# Changing an antibody Fv against a HIRAN domain-containing protein

The target is a HIRAN domain-containing protein from Gammaproteobacteria: MLLQESPLAGYQYHRAPGIWQFLQIGETLRLRREPANRYDRNAISVWFKNEHLGYVPRSENRTLAQMMDRGELLEGRIVRLLEDDNPWRRIRFSVFLST

The starting Fv, numbered sequentially along each chain: VH: QVQLQQSGAELVKPGASVKLSCKASGYTFTGYYMYWVKQRPGQGLEWIGEIYPYYGKTNFNEKFKSKATLTVDKSSSTAYMQLSSLTSEDSAVYYCTRSGRTGYWGQGTLVTVSA VL: DIQMTQSPASLSVSVGETVTITCRASENISNFLAWYQQKQGKSPQLLVYAASRLGDGVPSRFSGSGSGTQYSLKINSLQSEDFGSYYCQHAYEYPYTFGGGTKLEIK

Computed backbone of the complex, before any changes:
């Protein structure tokens, strides 16, 4: 079940610039809850395999964080890759409920 | 259109240093890692190391860690590699390359180390 | 360091033939693998990324496959412009080593 579509937050601070050629539309992303994150208690990090790409945007993560804290299994999927001058436009991903 | 324009061929003496440049255009220079590759005549490719222009952070193949220094100038969108204490083993073509689905490579810079 | 063992080192083949080049990683590289073509006197060009995805503008006669430690590049119905050298490279962990290369020569 599709829950939302979001831009990736924090592209330039994580590993996507180093592995850009290995990112592909349709690839599965792992979502990792970070309840101890000092800057955002609703933080959800986004991963491609073992590479940290960034975060679900703070403005869009509250409901997803609550679902994950209840034990709901969420996953992401890359839906857009663009070599844009604005890092917020480079990666978009969908979040959906898995069974 | 992404382009990586490398500096011209170098003829240098053993023991000297050389600084090679790679000017990027057609994309946001700080958005992607850049790495350098060595190819001696008639031989394969060797990964030297990489630099992330946003932070200036580098990672090296240990083989080249004392040989090569990687830097960037963000204002000119240019990456540099300095090779020190040159020997005949350093005679090669050197490429800069940026990751991407089309594989963006510079044209290569020939370095010849000759007494 | 992860070693990339590429084979064969060279092939002599005719136009229209199908070839397969293999690359074995000493450890699982999780499809962080690319294939490059290098024509004599030119820069390498990307053929395949992420083990199986064609680079932009690469003809469909090229295909990549494999997973884990075993990867292959297949060239169907060779054309005269396909002769040159081919390299695999992993980007799983530093250093990002290349395979030893395969020279593809006209018979």
């Amino acid at each position: 079940m599709l829950l939302q579509e979001s831009p990736l937050a924090g592209y330039q601070y994580h590993r996507a610039p180093g592995i850009w050629q290995f990112l592909q539309i349709g690839e599965t992303l792992r979502l990792r809850r970070e309840p101890a994150n000092r800057y955002d208690r609703n933080a959800i990090s986004v991963w491609f395999k073992n590479e940290h790409l960034g975060y679900v945007p703070r403005s869009e993560n509250r409901t997803l964080a609550q679902m994950m804290d209840r034990g709901e299994l969420l996953e992401g999927r890359i839906v857009r890759l663009l070599e844009d001058d604005n890092p917020w436009r480079r990666i978009r991903f969908s979040v959906f409920l898995s069974t | 259109q992404v382009q990586l324009q490398q500096s011209g061929a170098e003829l240098v003496k053993p023991g000297a240093s050389v600084k090679l440049s790679c000017k990027a255009s057609g994309y946001t220079f700080t958005g992607y890692y850049m790495y350098w590759v060595k190819q001696r005549p008639g031989q394969g490719l060797e990964w030297i190391g990489e630099i992330y222009p946003y932070y200036g952070k580098t990672n090296f193949n240990e083989k080249f860690k004392s040989k090569a220094t990687l830097t960037v100038d963000k204002s000119s969108s240019t990456a540099y590699m300095q090779l020190s204490s040159l020997t005949s083993e350093d005679s090669a073509v050197y490429y800069c390359t940026r990751s991407g689905r089309t594989g963006y490579w510079g044209q290569g810079t020939l370095v010849t180390v000759s007494a | 360091d992860i070693q990339m063992t590429q084979s064969p080192a060279s092939l002599s083949v005719s136009v229209g033939e199908t070839v397969t080049i293999t690359c074995r990683a000493s450890e699982n590289i999780s499809n962080f693998l690319a294939w490059y073509q290098q024509k004599q006197g030119k820069s390498p060009q990307l053929l395949v990324y992420a083990a199986s995805r064609l680079g932009d503008g690469v003809p469909s006669r090229f295909s990549g496959s494999g997973s884990g430690t075993q990867y292959s590049l297949k060239i169907n119905s060779l054309q005269s412009e396909d002769f040159g050298s081919y390299y695999c490279q992993h980007a799983y962990e530093y250093p990002y080593t290349f395979g030893g290369g395969t020279k593809l020569e006209i018979k």

Every structure and binding effect described here is computed, not measured.

## Trial 1: heavy-chain p.Gly31Val/p.Tyr52Val and light-chain p.Tyr96Phe

These changes come out far behind the parent sequence in the prediction. In the parent, heavy-chain Gly31 hydrogen-bonds through its backbone to target Tyr11, heavy-chain Tyr52 bonds to the target Gln12 backbone and rests on Pro17, and light-chain Tyr96 bonds to target Arg15. The variant has no reliable pose, and the three effects cannot be separated.

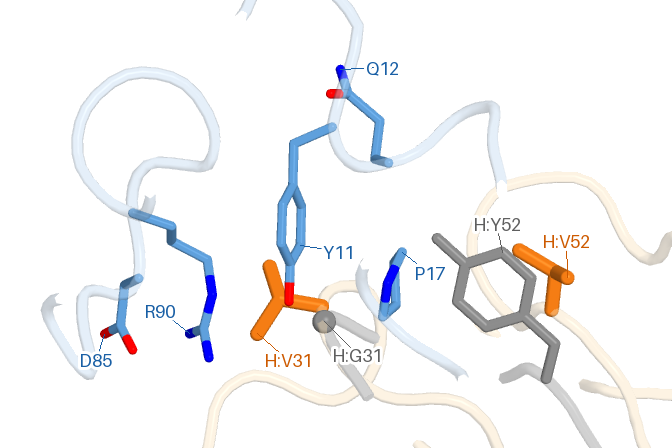
Heavy-chain p.Gly31Val/p.Tyr52Val near target Tyr11, Gln12 and Pro17, with old side chains gray, new ones orange and target residues blue. These views use one predicted model apiece and draw its polar contacts as dashes; some don't hold up in repeat predictions, and the text doesn't count them.

## Trial 2: heavy-chain p.Tyr52Lys

Lysine here is expected to reduce affinity sharply. The complex no longer models with confidence, plausibly because a flexible cation in CDR-H2 cannot reproduce tyrosine's combination of packing on target Pro17 and bonding to the Gln12 backbone.

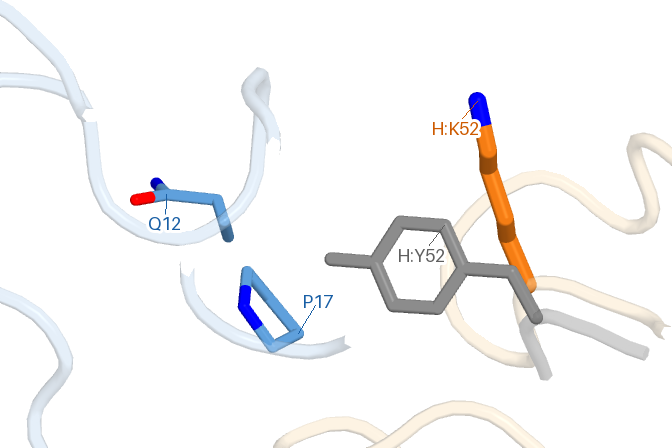
Heavy-chain p.Tyr52Lys with target Gln12 and Pro17.

## Trial 3: heavy-chain p.Tyr33Leu

This change underperforms badly in silico. In CDR-H1, Tyr33 hydrogen-bonds to target Arg15, makes a backbone-to-backbone bond with Pro17, and lies against Pro17 and Gly18. Leucine yields no trustworthy pose, suggesting that hydrophobic bulk cannot replace the flat ring and its hydroxyl.

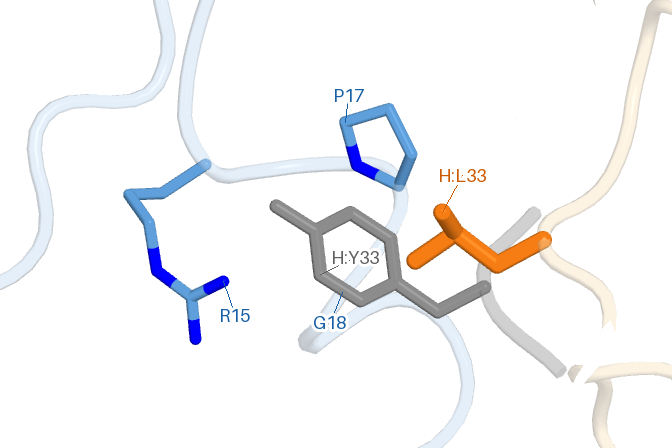
Heavy-chain p.Tyr33Leu with target Arg15, Pro17 and Gly18.

## Trial 4: heavy-chain p.Tyr52Arg

Arginine comes out behind in the prediction. Tyrosine's contacts with target Gln12 and Pro17 give way to a positive charge near target Arg15, a likely repulsion. Heavy-chain Tyr32 gains hydrogen bonds to target Glu83 and Arg90, but heavy-chain Tyr33 loses its backbone bond to Pro17, and heavy-chain Arg98 its salt bridge to Glu83.

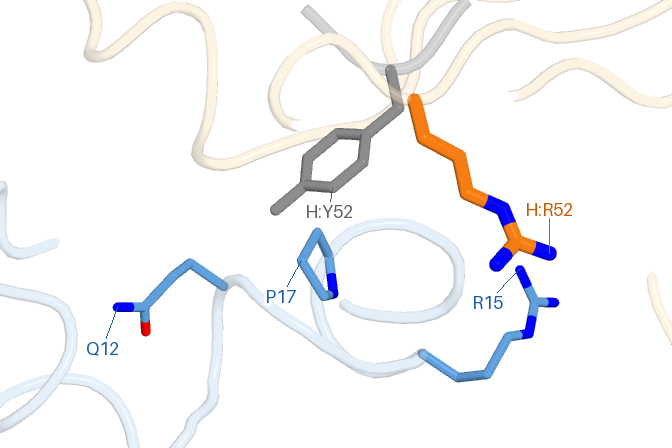
Heavy-chain p.Tyr52Arg with target Gln12, Arg15 and Pro17.

## Trial 5: heavy-chain p.Tyr33Ser and light-chain p.Arg53Lys/p.Ala91Ser

In silico, this set falls far short of the parent sequence. It removes the heavy-chain Tyr33 ring while altering light-chain Arg53, which touches target Gln24 and pairs with Glu27, and light-chain Ala91, which sits against target Phe22. No dependable pose emerges. Losing Tyr33 could suffice, given trial 3, but the others may contribute.

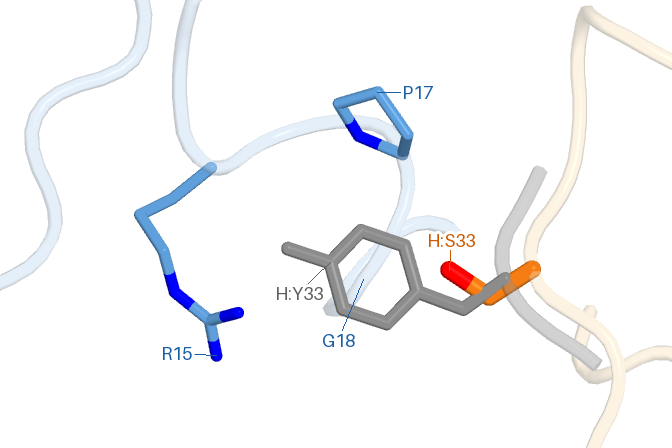
Heavy-chain p.Tyr33Ser, overlaid on the parent's pose, with target Arg15, Pro17 and Gly18.

## Trial 6: heavy-chain p.Tyr32Leu

Predicted affinity is essentially unchanged. Tyrosine packs against target Trp20 and Glu83; leucine keeps Trp20 and reaches Pro17 instead. Heavy-chain Ser99 meanwhile trades packing on target Gln21 for a bond to the Pro17 backbone. Nonpolar contact seems sufficient at position 32, but the parent sequence stays.

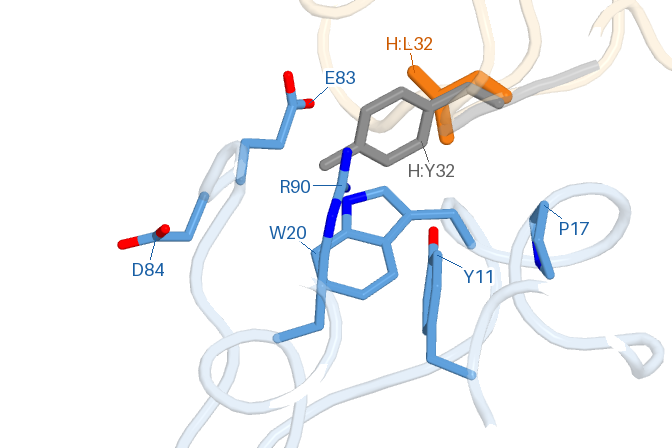
Heavy-chain p.Tyr32Leu with target Pro17, Trp20 and Glu83.

## Trial 7: heavy-chain p.Tyr33Ile/p.Ser99Arg and light-chain p.Ala91Met

A large loss of affinity is expected. Heavy-chain Tyr33 again loses its ring, while two small residues grow: heavy-chain Ser99, against target Gln21, and light-chain Ala91, against target Phe22. Crowding may add to the damage, though the pose is too uncertain to tell.

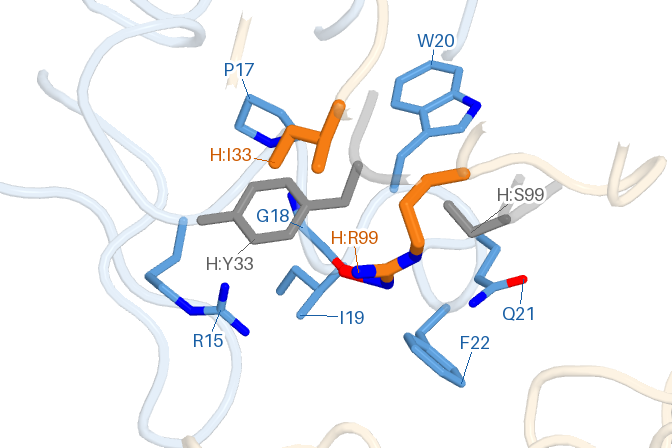
Heavy-chain p.Tyr33Ile/p.Ser99Arg with target Arg15 and Pro17 through Phe22.

## Trial 8: heavy-chain p.Tyr32Leu/p.Arg98Lys/p.Arg101Leu

The prediction puts this variant far behind, without a credible pose. Leu32 is tolerated alone, so suspicion falls on the CDR-H3 arginines: Arg98 forms the salt bridge to target Glu83, and Arg101 bonds to the target Leu23 backbone. Lysine keeps the charge with a different geometry, while leucine's side chain cannot hydrogen-bond.

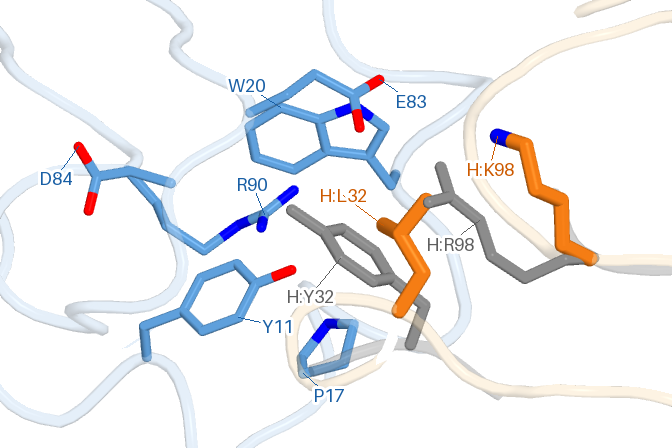
Heavy-chain p.Tyr32Leu/p.Arg98Lys with target Trp20, Glu83 and Arg90.

## Trial 9: heavy-chain p.Thr28Arg/p.Arg101Thr and light-chain p.Tyr92Phe

Together these underperform by a wide margin in silico. Heavy-chain Arg28 bonds to the backbone of target Asp85, a residue threonine already engages. Heavy-chain Thr101 exchanges the target Leu23 bond for contacts with Gln21 and Glu83, while light-chain position 92 remains peripheral. Heavy-chain Gly31 and Tyr32 lose hold of target Tyr11 and Trp20, respectively, which may outweigh the new bonds.

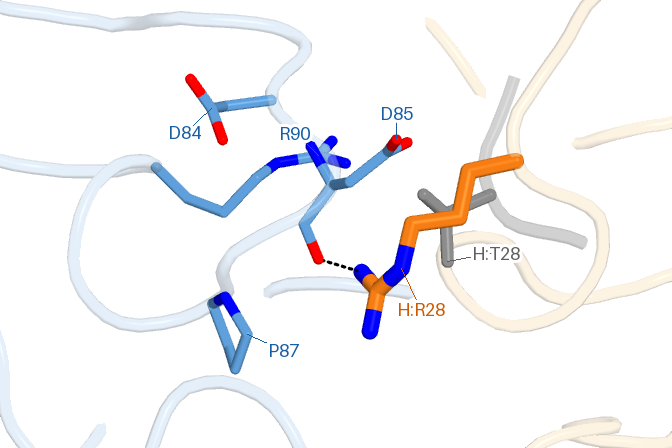
Heavy-chain p.Thr28Arg with target Asp84, Asp85, Pro87 and Arg90.

## Trial 10: heavy-chain p.Tyr54Phe/p.Gly100Ala and light-chain p.Tyr96His

This combination comes out ahead in the prediction, and all three changes enter the parent sequence. Heavy-chain Phe54 preserves packing on target Gln12 and Tyr13, so the hydroxyl seems dispensable. Heavy-chain Ala100, like glycine, only grazes the target, while neighboring Arg101 gains packing on target Gln21. Light-chain His96 gives up tyrosine's bond to target Arg15. Alanine might stiffen CDR-H3, but the contacts do not clearly explain the gain, and no single change can be credited.

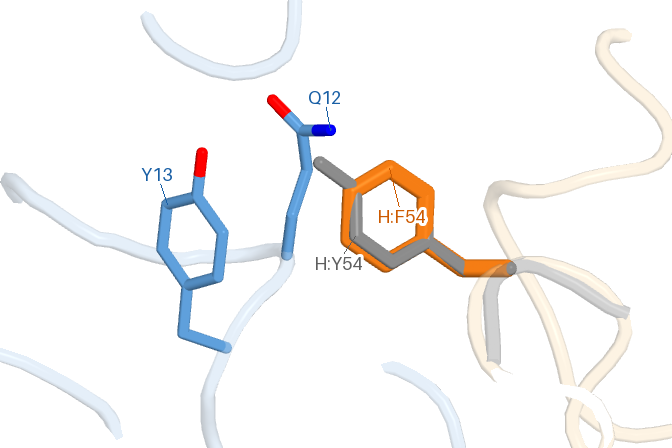
Heavy-chain p.Tyr54Phe with target Gln12 and Tyr13.

## Trial 11: heavy-chain p.Glu50Arg/p.Arg101Ser and light-chain p.Leu33Thr

These changes are expected to reduce affinity. Heavy-chain Ser101 loses arginine's bond to the target Leu23 backbone and scarcely reaches Gln21, although light-chain Tyr49 gains packing there. Before and after, heavy-chain position 50 makes no lasting target contact and light-chain position 33 merely brushes target Phe22. The shortened side chain at 101 is the most visible suspect, though indirect effects remain possible.

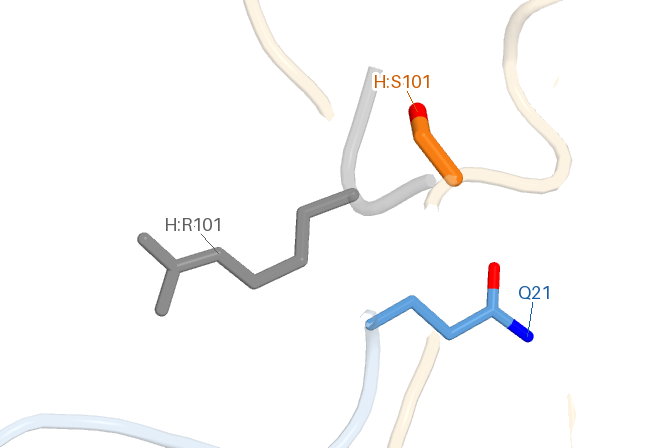
Heavy-chain p.Arg101Ser with target Gln21, the parent overlaid on the variant's pose.

## Trial 12: heavy-chain p.Gly31Glu

Glutamate leaves the design far behind in the prediction, with no well-defined complex. Gly31 reaches target Tyr11 through its backbone, so a side chain may obstruct that approach or disfavor the loop's conformation. Either would also fit the valine in trial 1.

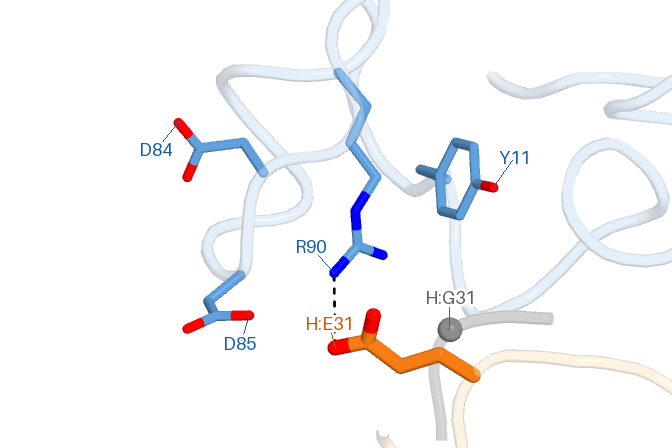
Heavy-chain p.Gly31Glu with target Tyr11, Asp84, Asp85 and Arg90.

## Trial 13: light-chain p.Tyr94Glu

This change outperforms the parent sequence in silico and is carried forward. Tyrosine's hydrogen bond from CDR-L3 to target Arg15 becomes a glancing contact, and light-chain Ala50 loses its packing on target Phe22. Direct contacts therefore do not explain the gain; longer-range attraction between glutamate and Arg15 might.

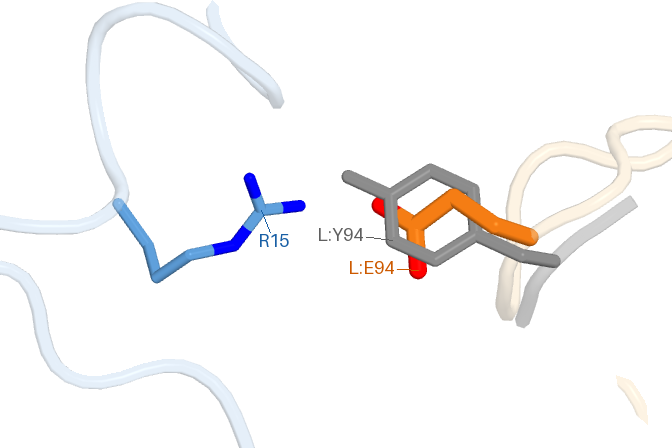
Light-chain p.Tyr94Glu with target Arg15.

## Trial 14: heavy-chain p.Arg101Trp and light-chain p.Phe32Gln/p.Arg53Asn

Affinity is expected to drop steeply, and the variant cannot be placed reliably. In the parent, light-chain Phe32 packs against target Ile19, Phe22, Phe48 and Lys49, a largely greasy patch that probably suits glutamine poorly. The arginines bonding to the target Leu23 backbone and Gln24 are also replaced, so the cause is unresolved.

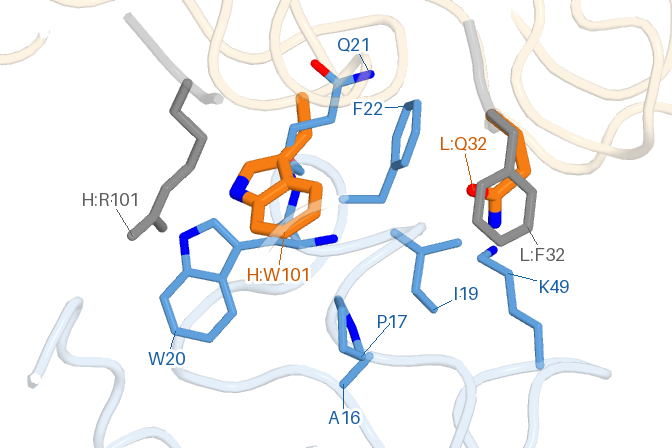
Light-chain p.Phe32Gln and heavy-chain p.Arg101Trp, overlaid on the parent's pose, with target Ile19 through Phe22 and Lys49.

## Trial 15: heavy-chain p.Tyr52Phe/p.Ser99Ala and light-chain p.Arg53Trp

The variant underperforms heavily in silico. Heavy-chain Phe52 and light-chain Trp53 keep their packing but lose hydrogen bonds to the target Gln12 backbone and Gln24, respectively. Heavy-chain position 99 stays marginal. Light-chain Glu94 now forms a salt bridge with target Arg15, while heavy-chain Tyr33 loses its bond there. Packing alone apparently cannot replace these polar contacts.

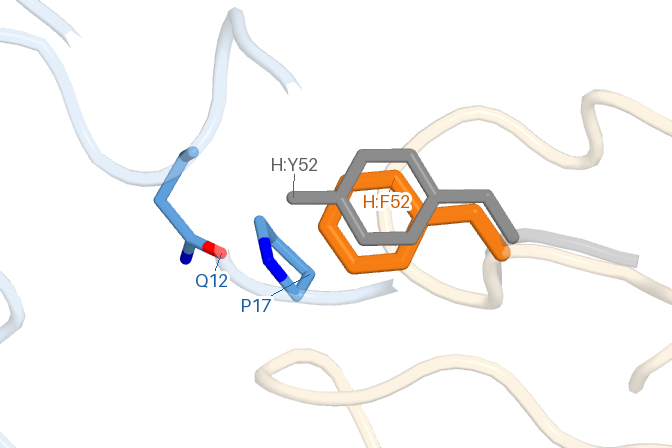
Heavy-chain p.Tyr52Phe with target Gln12 and Pro17.

## What this target wants

The best design comes from trial 13, carries heavy-chain p.Tyr54Phe/p.Gly100Ala and light-chain p.Tyr94Glu/p.Tyr96His, and outperforms the start in silico with a confidently modelled interface: VH: QVQLQQSGAELVKPGASVKLSCKASGYTFTGYYMYWVKQRPGQGLEWIGEIYPFYGKTNFNEKFKSKATLTVDKSSSTAYMQLSSLTSEDSAVYYCTRSARTGYWGQGTLVTVSA VL: DIQMTQSPASLSVSVGETVTITCRASENISNFLAWYQQKQGKSPQLLVYAASRLGDGVPSRFSGSGSGTQYSLKINSLQSEDFGSYYCQHAYEEPHTFGGGTKLEIK

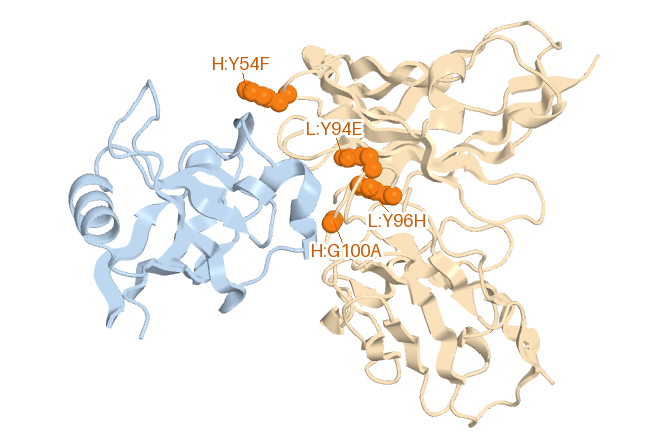
The final complex, with the target pale blue, the binder pale orange and changed side chains as orange spheres.

The predictions favor tyrosines at heavy-chain 33 and 52, pairing ring packing around target Pro17 with hydrogen bonds to Arg15 and the Gln12 backbone, and glycine at heavy-chain 31, against target Tyr11. Heavy-chain 32 accepts tyrosine or leucine beside target Trp20, and phenylalanine serves at heavy-chain 54. Near target Arg15, glutamate is favored at light-chain 94.

On evidence from combined changes only, they also favor keeping arginines at heavy-chain 98 and 101 and light-chain 53, facing target Glu83, Leu23 and Gln24, and keeping light-chain Phe32 and a small residue at light-chain 91 against target Phe22.

They argue against a side chain at heavy-chain 31, against stripping the ring or hydroxyl from heavy-chain 33 or 52, and against bringing positive charge close to target Arg15.